# Designing a minibinder for a Halorussus protein

The target is a halobacterial output domain-containing protein from Halorussus.

Target sequence: MATADGNGPSRGGVPIYETRHDGDASLSQTIIEAVASAEGVDPTDRDLKLYEAVDLEALDTLFERRSSDDHWQFEFAIDGFLVVVTGSGHVSVWDS

Our starting minibinder, 88 residues long: GEEEEENEVILNFETNEKGKKIARRFLREVREELRKRGIKVRPELEVYYDGKVYKKILRVRGIKDPEKAAEVIDVAEEILEKLLKEAQ

Predicted starting complex, target first:
């Protein structure tokens, strides 16, 4: 049996914050700002904690090499949030 | 919730019924290739029909390094393409 569950992977609900990377800055900057916006804090205070959760420079490289390729996503958790980044540049922050 | 999960890569592939038939082989070959490259992970595959297409969701937990994530993506794409061509 190839499928064992009756449920798909989708979750209900609305993200706390979502945005799309527009190419003016790095993807990692977009992520830092998205997480800071979701928490209501200064982006500078957040980037250190984000760097500990994920290698932001390497994430930028992944995105640059595979931009517009929307079948992959990278997810990581930080302080009860789930951050989802897609290959097409969509960034969303979820309460988890 | 599953907020204790660390970094993970998720790949969403949409396939026809042919893709459903190769699901076990796809997972096995992905696991074998990643092991050969020294990438110590346990990929999991979910296949379901959403009412329009068959979706393959490959989840790989424990990938903290996005460079390794890129390798996983490359491996999965190459193997899936190969298997779908063989199933024609």
């Amino acid at each position: 049996m190839a499928t064992a569950d009756g449920n798909g992977p989708s979750r209900g609900g609305v993200p706390i914050y979502e945005t799309r990377h527009d190419g003016d800055a790095s993807l990692s900057q977009t992520i830092i700002e998205a997480v800071a916006s979701a928490e209501g804090v200064d982006p500078t205070d957040r980037d250190l904690k984000l760097y500990e959760a994920v290698d932001l420079e390497a994430l930028d490289t992944l995105f640059e090499r595979r931009s517009s390729d929307d079948h992959w996503q990278f997810e990581f958790a930080i302080d009860g949030f789930l951050v989802v980044v897609t290959g097409s540049g969509h960034v969303s922050v979820w309460d988890s | 919730g599953e907020e204790e999960e660390e970094n993970e890569v998720i790949l969403n592939f949409e396939t026809n019924e042919k893709g459903k038939k190769i699901a076990r082989r796809f997972l096995r070959e992905v696991r074998e290739e990643l092991r050969k490259r020294g990438i110590k992970v346990r990929p999991e595959l979910e296949v379901y029909y959403d009412g329009k297409v068959y979706k393959k969701i490959l989840r790989v937990r424990g990938i903290k390094d996005p460079e390794k994530a890129a390798e996983v993506i490359d491996v999965a794409e190459e193997i899936l393409e190969k298997l779908l061509k063989e199933a024609q």

Every structure and every verdict on binding here comes from computation, and none has been measured in an experiment.

## Trial 1: Ile73 to leucine

We begin in the binder's third helix, with leucine in place of Ile73. This design ranks higher than the start and becomes the parent, the design on which we make the next substitution.

Both side chains rest against the target's Arg66 and Trp72, but the binder settles into a different pose. Its Asn12 gains hydrogen bonds to the target's Asp70 and His71, while its Val9, Leu11 and Phe13 give up some packing. Leucine branches farther from the backbone than isoleucine and generally suits a helix better, which may allow the new fit.

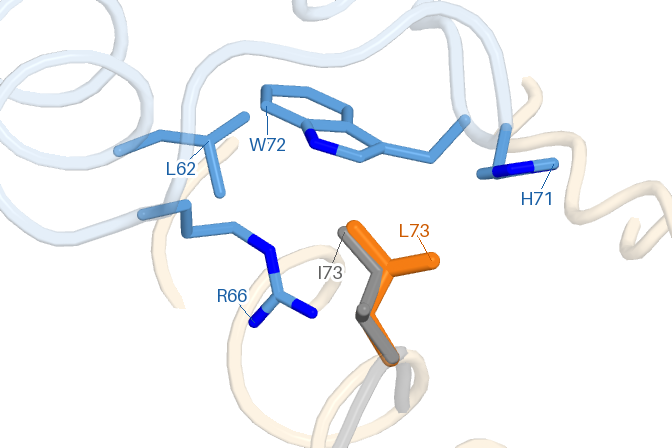
Leucine in place of binder Ile73, with the old side chain in gray, the new one in orange and the target's Leu62, Arg66, His71 and Trp72 in blue. Dashes in these pictures mark polar contacts in a single prediction; the text counts only contacts that most of the models share.

## Trial 2: Ile63 to lysine

Next we put lysine in place of Ile63, in a binder loop. The design ranks far lower.

The isoleucine only grazes the target's Phe74, and with lysine the complex cannot be modelled with confidence. So faint a contact hardly explains that. Perhaps the loop needs a hydrophobic side chain here to hold its shape.

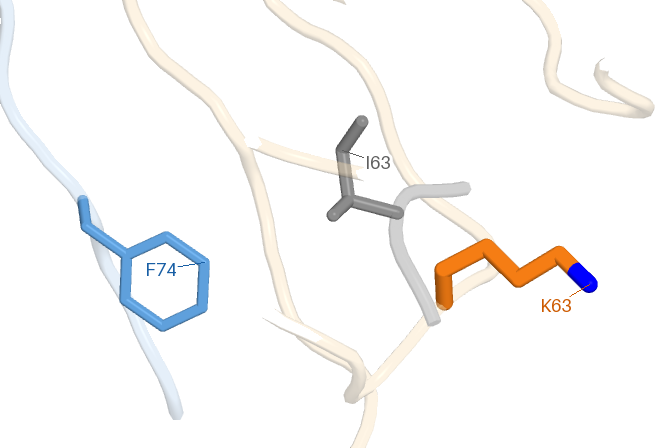
Lysine in place of binder Ile63, shown with the target's Phe74.

## Trial 3: Glu6 to leucine

Now to the binder's first helix, where leucine in place of Glu6 ranks higher. We carry it forward alongside Leu73.

The glutamate has no consistent partner on the target, whereas leucine lies against Ala77. Next door, binder Asn7 gains a hydrogen bond to the backbone of that same alanine, and farther off, binder Lys64 meets the target's Ala53. Some other contacts slip away, but covering a small nonpolar patch seems to be worth the exchange.

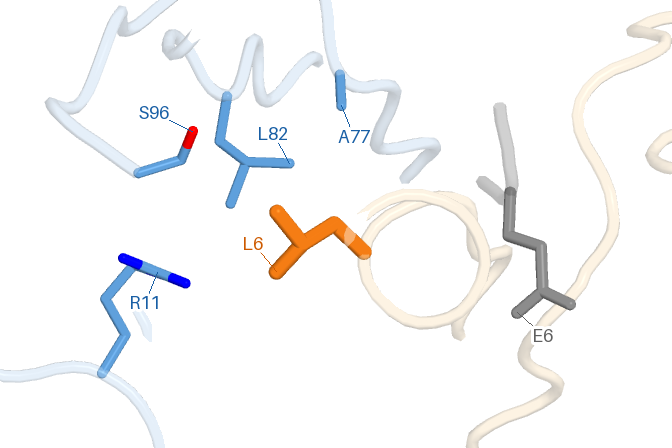
Leucine in place of binder Glu6 near the target's Arg11, Ala77, Leu82 and Ser96, with the old binder laid onto the new pose.

## Trial 4: Ala70 to leucine

What about leucine in place of Ala70, back in the binder's third helix? It ranks far below the parent.

The alanine just brushes the target's Leu62 and Arg66. Leucine presses against both and reaches Arg65 too. Meanwhile, binder Asn12 loses hydrogen bonds to the target's Asp70 and His71, and binder Glu77 comes close to the like-charged Asp69. The extra bulk probably wedges the surfaces out of alignment, so a local gain in contact costs us elsewhere.

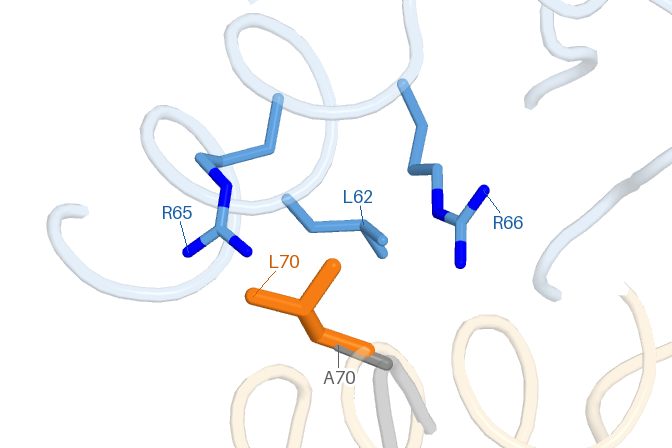
Leucine in place of binder Ala70, beside the target's Leu62, Arg65 and Arg66.

## Trial 5: Glu77 to threonine

Farther along that helix, we try threonine in place of Glu77, and the result ranks much lower.

Glutamate forms a salt bridge with the target's Arg66. Threonine still makes a hydrogen bond to the arginine, but it is short and has no charge to offer. Binder Asn12 also lets go of the target's Asp70 backbone. The likely lesson is that a neutral hydrogen bond cannot stand in for this charge pair.

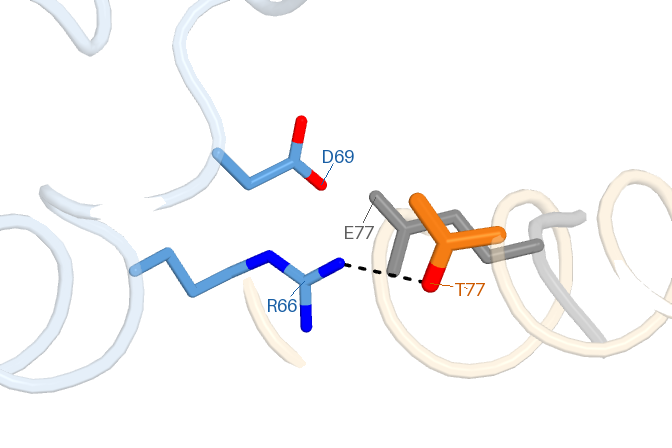
Threonine in place of binder Glu77, with the target's Arg66 and Asp69.

## Trial 6: Leu6 to lysine

With lysine in place of the binder's Leu6, the design ranks lower than the parent.

Lysine trades the packing against the target's Ala77 for a hydrogen bond to Ser96, and binder Pro66 loses touch with the target's Leu62. A hydrogen bond made by a flexible, charged side chain has to compete with water, so it may be worth less than leucine's nonpolar contact.

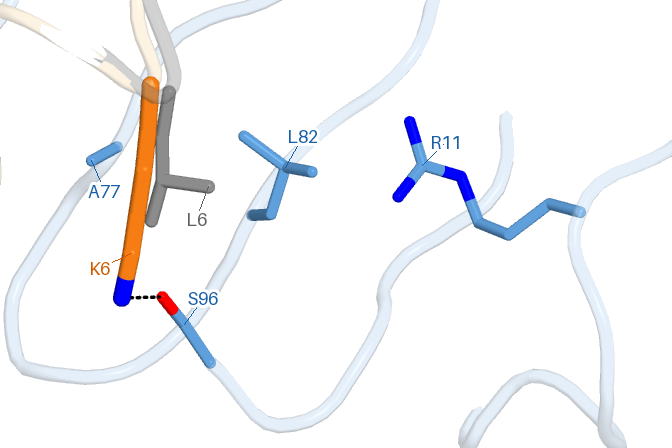
Lysine in place of binder Leu6, among the target's Arg11, Ala77, Leu82 and Ser96.

## Trial 7: Ile10 to alanine

We turn to the binder's first strand and put alanine in place of Ile10. This one ranks far lower.

The strand pairs with a strand of the target, and either residue keeps both the backbone hydrogen bonding and the packing with the target's Gln73. What disappears is a bond from the backbone of binder Asn12 to the target's His71. The contacts explain little of so large a drop. Isoleucine favors a strand much more than alanine does, so it may be steadying the paired edge.

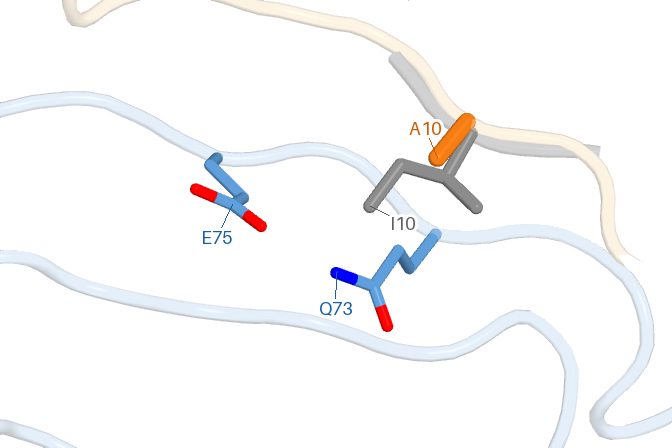
Alanine in place of binder Ile10, opposite the target's Gln73 and Glu75.

## Trial 8: Arg59 to isoleucine

Isoleucine in place of Arg59, on the binder's third strand, also ranks far below the parent.

The arginine makes no lasting contact with the target, yet without it no reliable binding arrangement emerges. The contacts leave this unexplained. Its positive charge might offset nearby acidic groups, or it might support the binder's own fold.

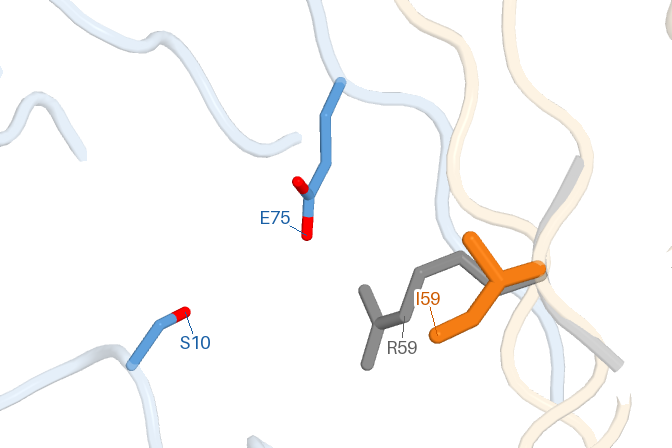
Isoleucine in place of binder Arg59, shown with the target's Ser10 and Glu75.

## Trial 9: Glu8 to tyrosine

Back on the binder's first strand, we try tyrosine in place of Glu8. The design ranks a great deal lower.

Glutamate pairs backbone to backbone with the target's Glu75, although this brings their negative charges close together. Tyrosine removes the repulsion and still lies against Glu75, but the backbone pairing breaks and the binder shifts. Binder Leu6 and Asn7 both lose their hold on the target's Ala77. The ring appears too bulky to fit while the strands stay paired.

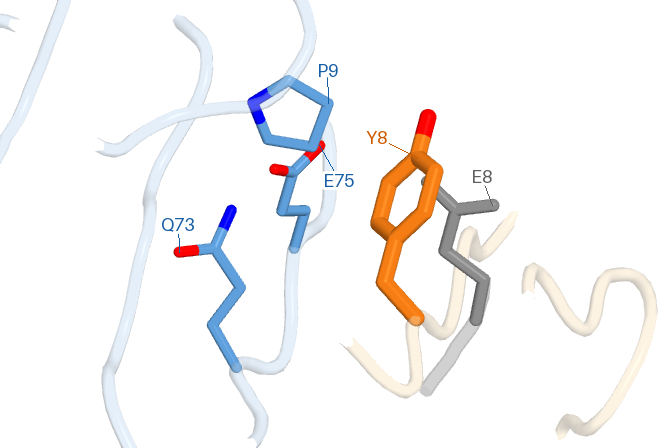
Tyrosine in place of binder Glu8 near the target's Pro9, Gln73 and Glu75, with the old binder laid onto the new pose.

## Trial 10: Asn7 to glutamate

In the binder loop just before that strand, glutamate in place of Asn7 ranks far lower.

Asparagine sits against the target's Phe76 and makes a hydrogen bond to the backbone of Ala77. With glutamate, the prediction finds no convincing way to place the binder. An asparagine amide can both donate and accept hydrogen bonds, while a carboxylate only accepts them. That difference, the added length or a new negative charge near the target's Glu75 could be responsible.

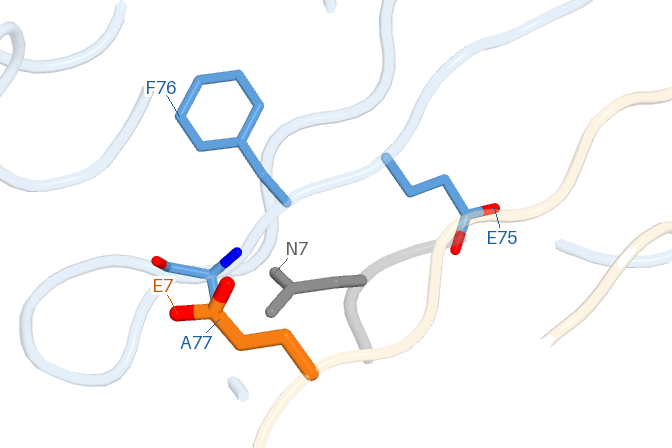
Glutamate in place of binder Asn7, shown with the target's Glu75, Phe76 and Ala77.

## Trial 11: Glu3 to tyrosine

Near the start of the binder's first helix, we put tyrosine in place of Glu3, and it ranks lower.

Glutamate touches the target's Ala77. Tyrosine keeps that contact and extends to Gly80, so the contacts give no clear reason for the decline. One possibility is that glutamate's charge helps stabilize the beginning of the helix.

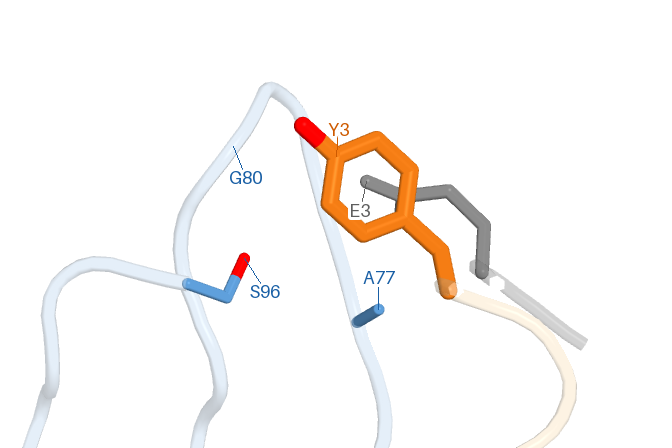
Tyrosine in place of binder Glu3, near the target's Ala77, Gly80 and Ser96.

## Trial 12: Val9 to alanine

Alanine in place of Val9, in the binder's first strand, ranks below the parent.

Valine lightly touches the target's Gln73 and Phe74, and alanine reaches only Gln73. The surroundings rearrange: binder Arg59 gains a salt bridge to the target's Glu75, while binder Asn7 loses its hydrogen bond to Ala77. As at position 10, a branched, strand-favoring residue may keep this edge in shape, and the new salt bridge does not make up the difference.

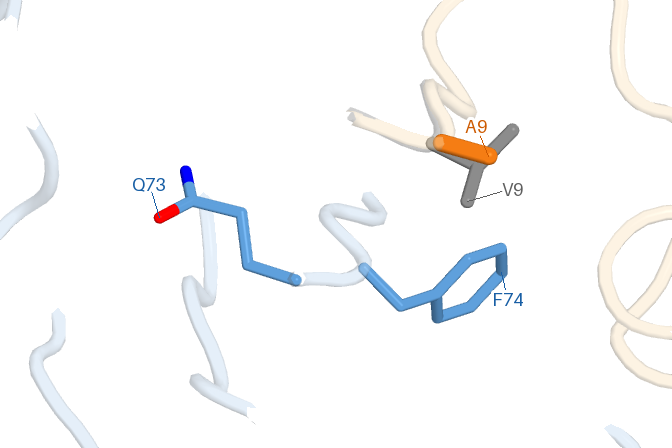
Alanine in place of binder Val9, beside the target's Gln73 and Phe74.

## Trial 13: Glu46 to aspartate

On the binder's second strand, we try aspartate in place of Glu46. It ranks about level with the parent, which we keep.

Neither acid engages the target consistently, so shortening the side chain while keeping its charge seems to matter little. Binder Pro66 does lose its contact with the target's Leu62, a reminder that a single contact can vanish without moving the ranking.

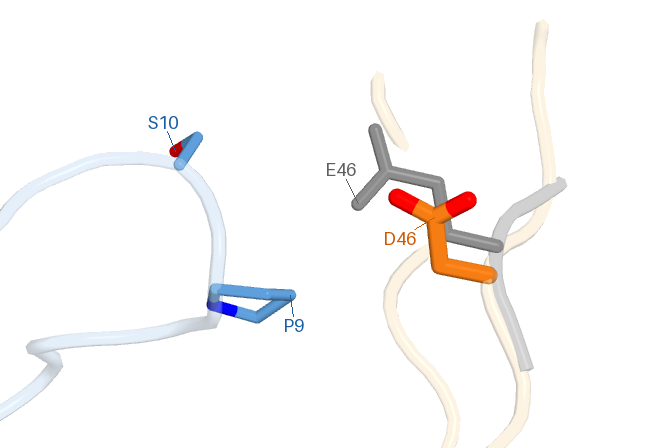
Aspartate in place of binder Glu46, with the target's Pro9 and Ser10.

## Trial 14: Leu6 to arginine

We return to the binder's first helix with arginine in place of Leu6. The design ranks lower.

Arginine keeps the packing against the target's Ala77 and adds a hydrogen bond to Ser96, but it brings its positive charge close to the target's Arg11. Glutamate, lysine and arginine all trail leucine here, which suggests that this spot prefers a nonpolar side chain to a charge of either sign.

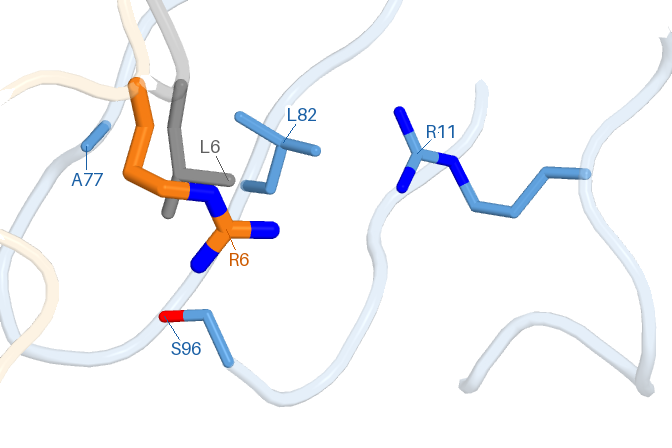
Arginine in place of binder Leu6, among the target's Arg11, Ala77, Leu82 and Ser96.

## Trial 15: Glu8 to aspartate

Now we put aspartate in place of the binder's Glu8, and the design ranks far lower.

Backbone pairing and packing with the target's Glu75 both survive, and so does the repulsion. Elsewhere, binder Asn12 loses a hydrogen bond to the target's His71, Ile57 leaves the target's Pro9, and Lys64 leaves its Ala53. Aspartate is a poor strand former and holds its charge close to the backbone, which may unsettle the pairing. Notice that this same swap makes little difference at position 46.

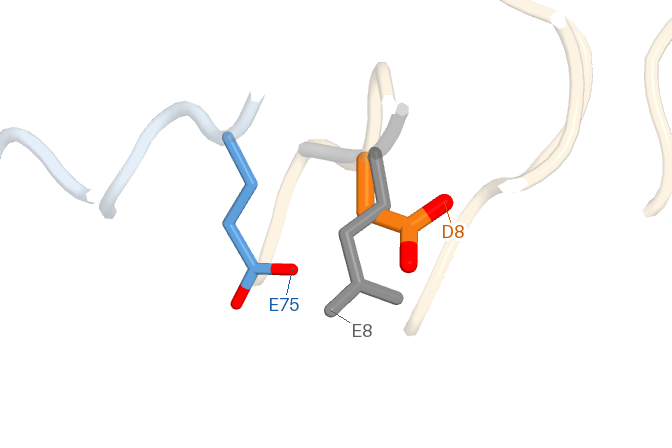
Aspartate in place of binder Glu8, opposite the target's Glu75.

## Trial 16: Glu8 to glutamine

At the same binder position, glutamine in place of Glu8 ranks higher and becomes the parent.

Glutamine preserves the backbone pairing and the packing with the target's Glu75, and its amide turns the charge repulsion into a hydrogen bond. Compare the alternatives: tyrosine drops the charge but changes the shape, and aspartate keeps the charge on a shorter arm. Glutamine probably succeeds because it removes the charge while keeping glutamate's shape.

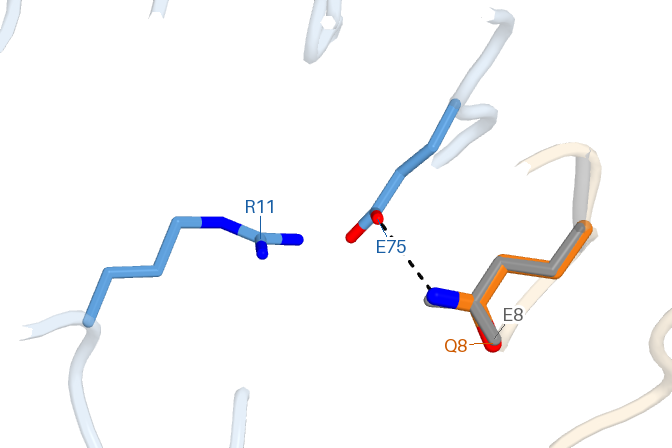
Glutamine in place of binder Glu8, with the target's Arg11 and Glu75.

## What this target wants from a binder

Our best design carries leucine in place of Glu6, glutamine in place of Glu8 and leucine in place of Ile73. It ranks far higher than the start, and its interface is predicted with confidence.

Its sequence is: GEEEELNQVILNFETNEKGKKIARRFLREVREELRKRGIKVRPELEVYYDGKVYKKILRVRGIKDPEKAAEVLDVAEEILEKLLKEAQ

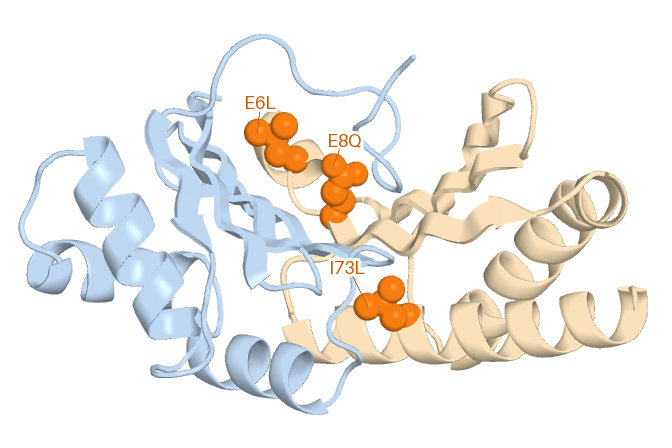
The whole final complex, with the target in pale blue, the binder in pale orange and the side chains that differ from the start as orange spheres.

The predictions favor, first, a well-formed binder strand paired with the target's. Gln8, Ile10 and Asn12 bond backbone to backbone with the target's Glu75, Gln73 and His71, respectively. Position 8 does best with a neutral amide of glutamate's length, and positions 9 and 10 with branched hydrophobic residues. Leading into the strand, binder Leu6 supplies a nonpolar contact with the target's Ala77, and Asn7 offers a small amide to that residue's backbone.

Second, they favor a closely fitted helix. Binder Pro66, which these trials leave untested, nestles among the target's Val54, Ala58, Leu59, Leu62 and Phe74, and binder Ala69 also meets Phe74. Position 70 does better small, and position 73 prefers leucine to isoleucine against the target's Arg66 and Trp72. The binder's acidic Asp74 and Glu77 form salt bridges with Arg66.

Finally, the predictions argue against charge at binder positions 6, 7 and 8, against bulk at 8 and 70, against tyrosine at 3, and against giving up the acid at 77. They also favor keeping binder Arg59 and Ile63, which seem to matter far more than their contacts with the target suggest.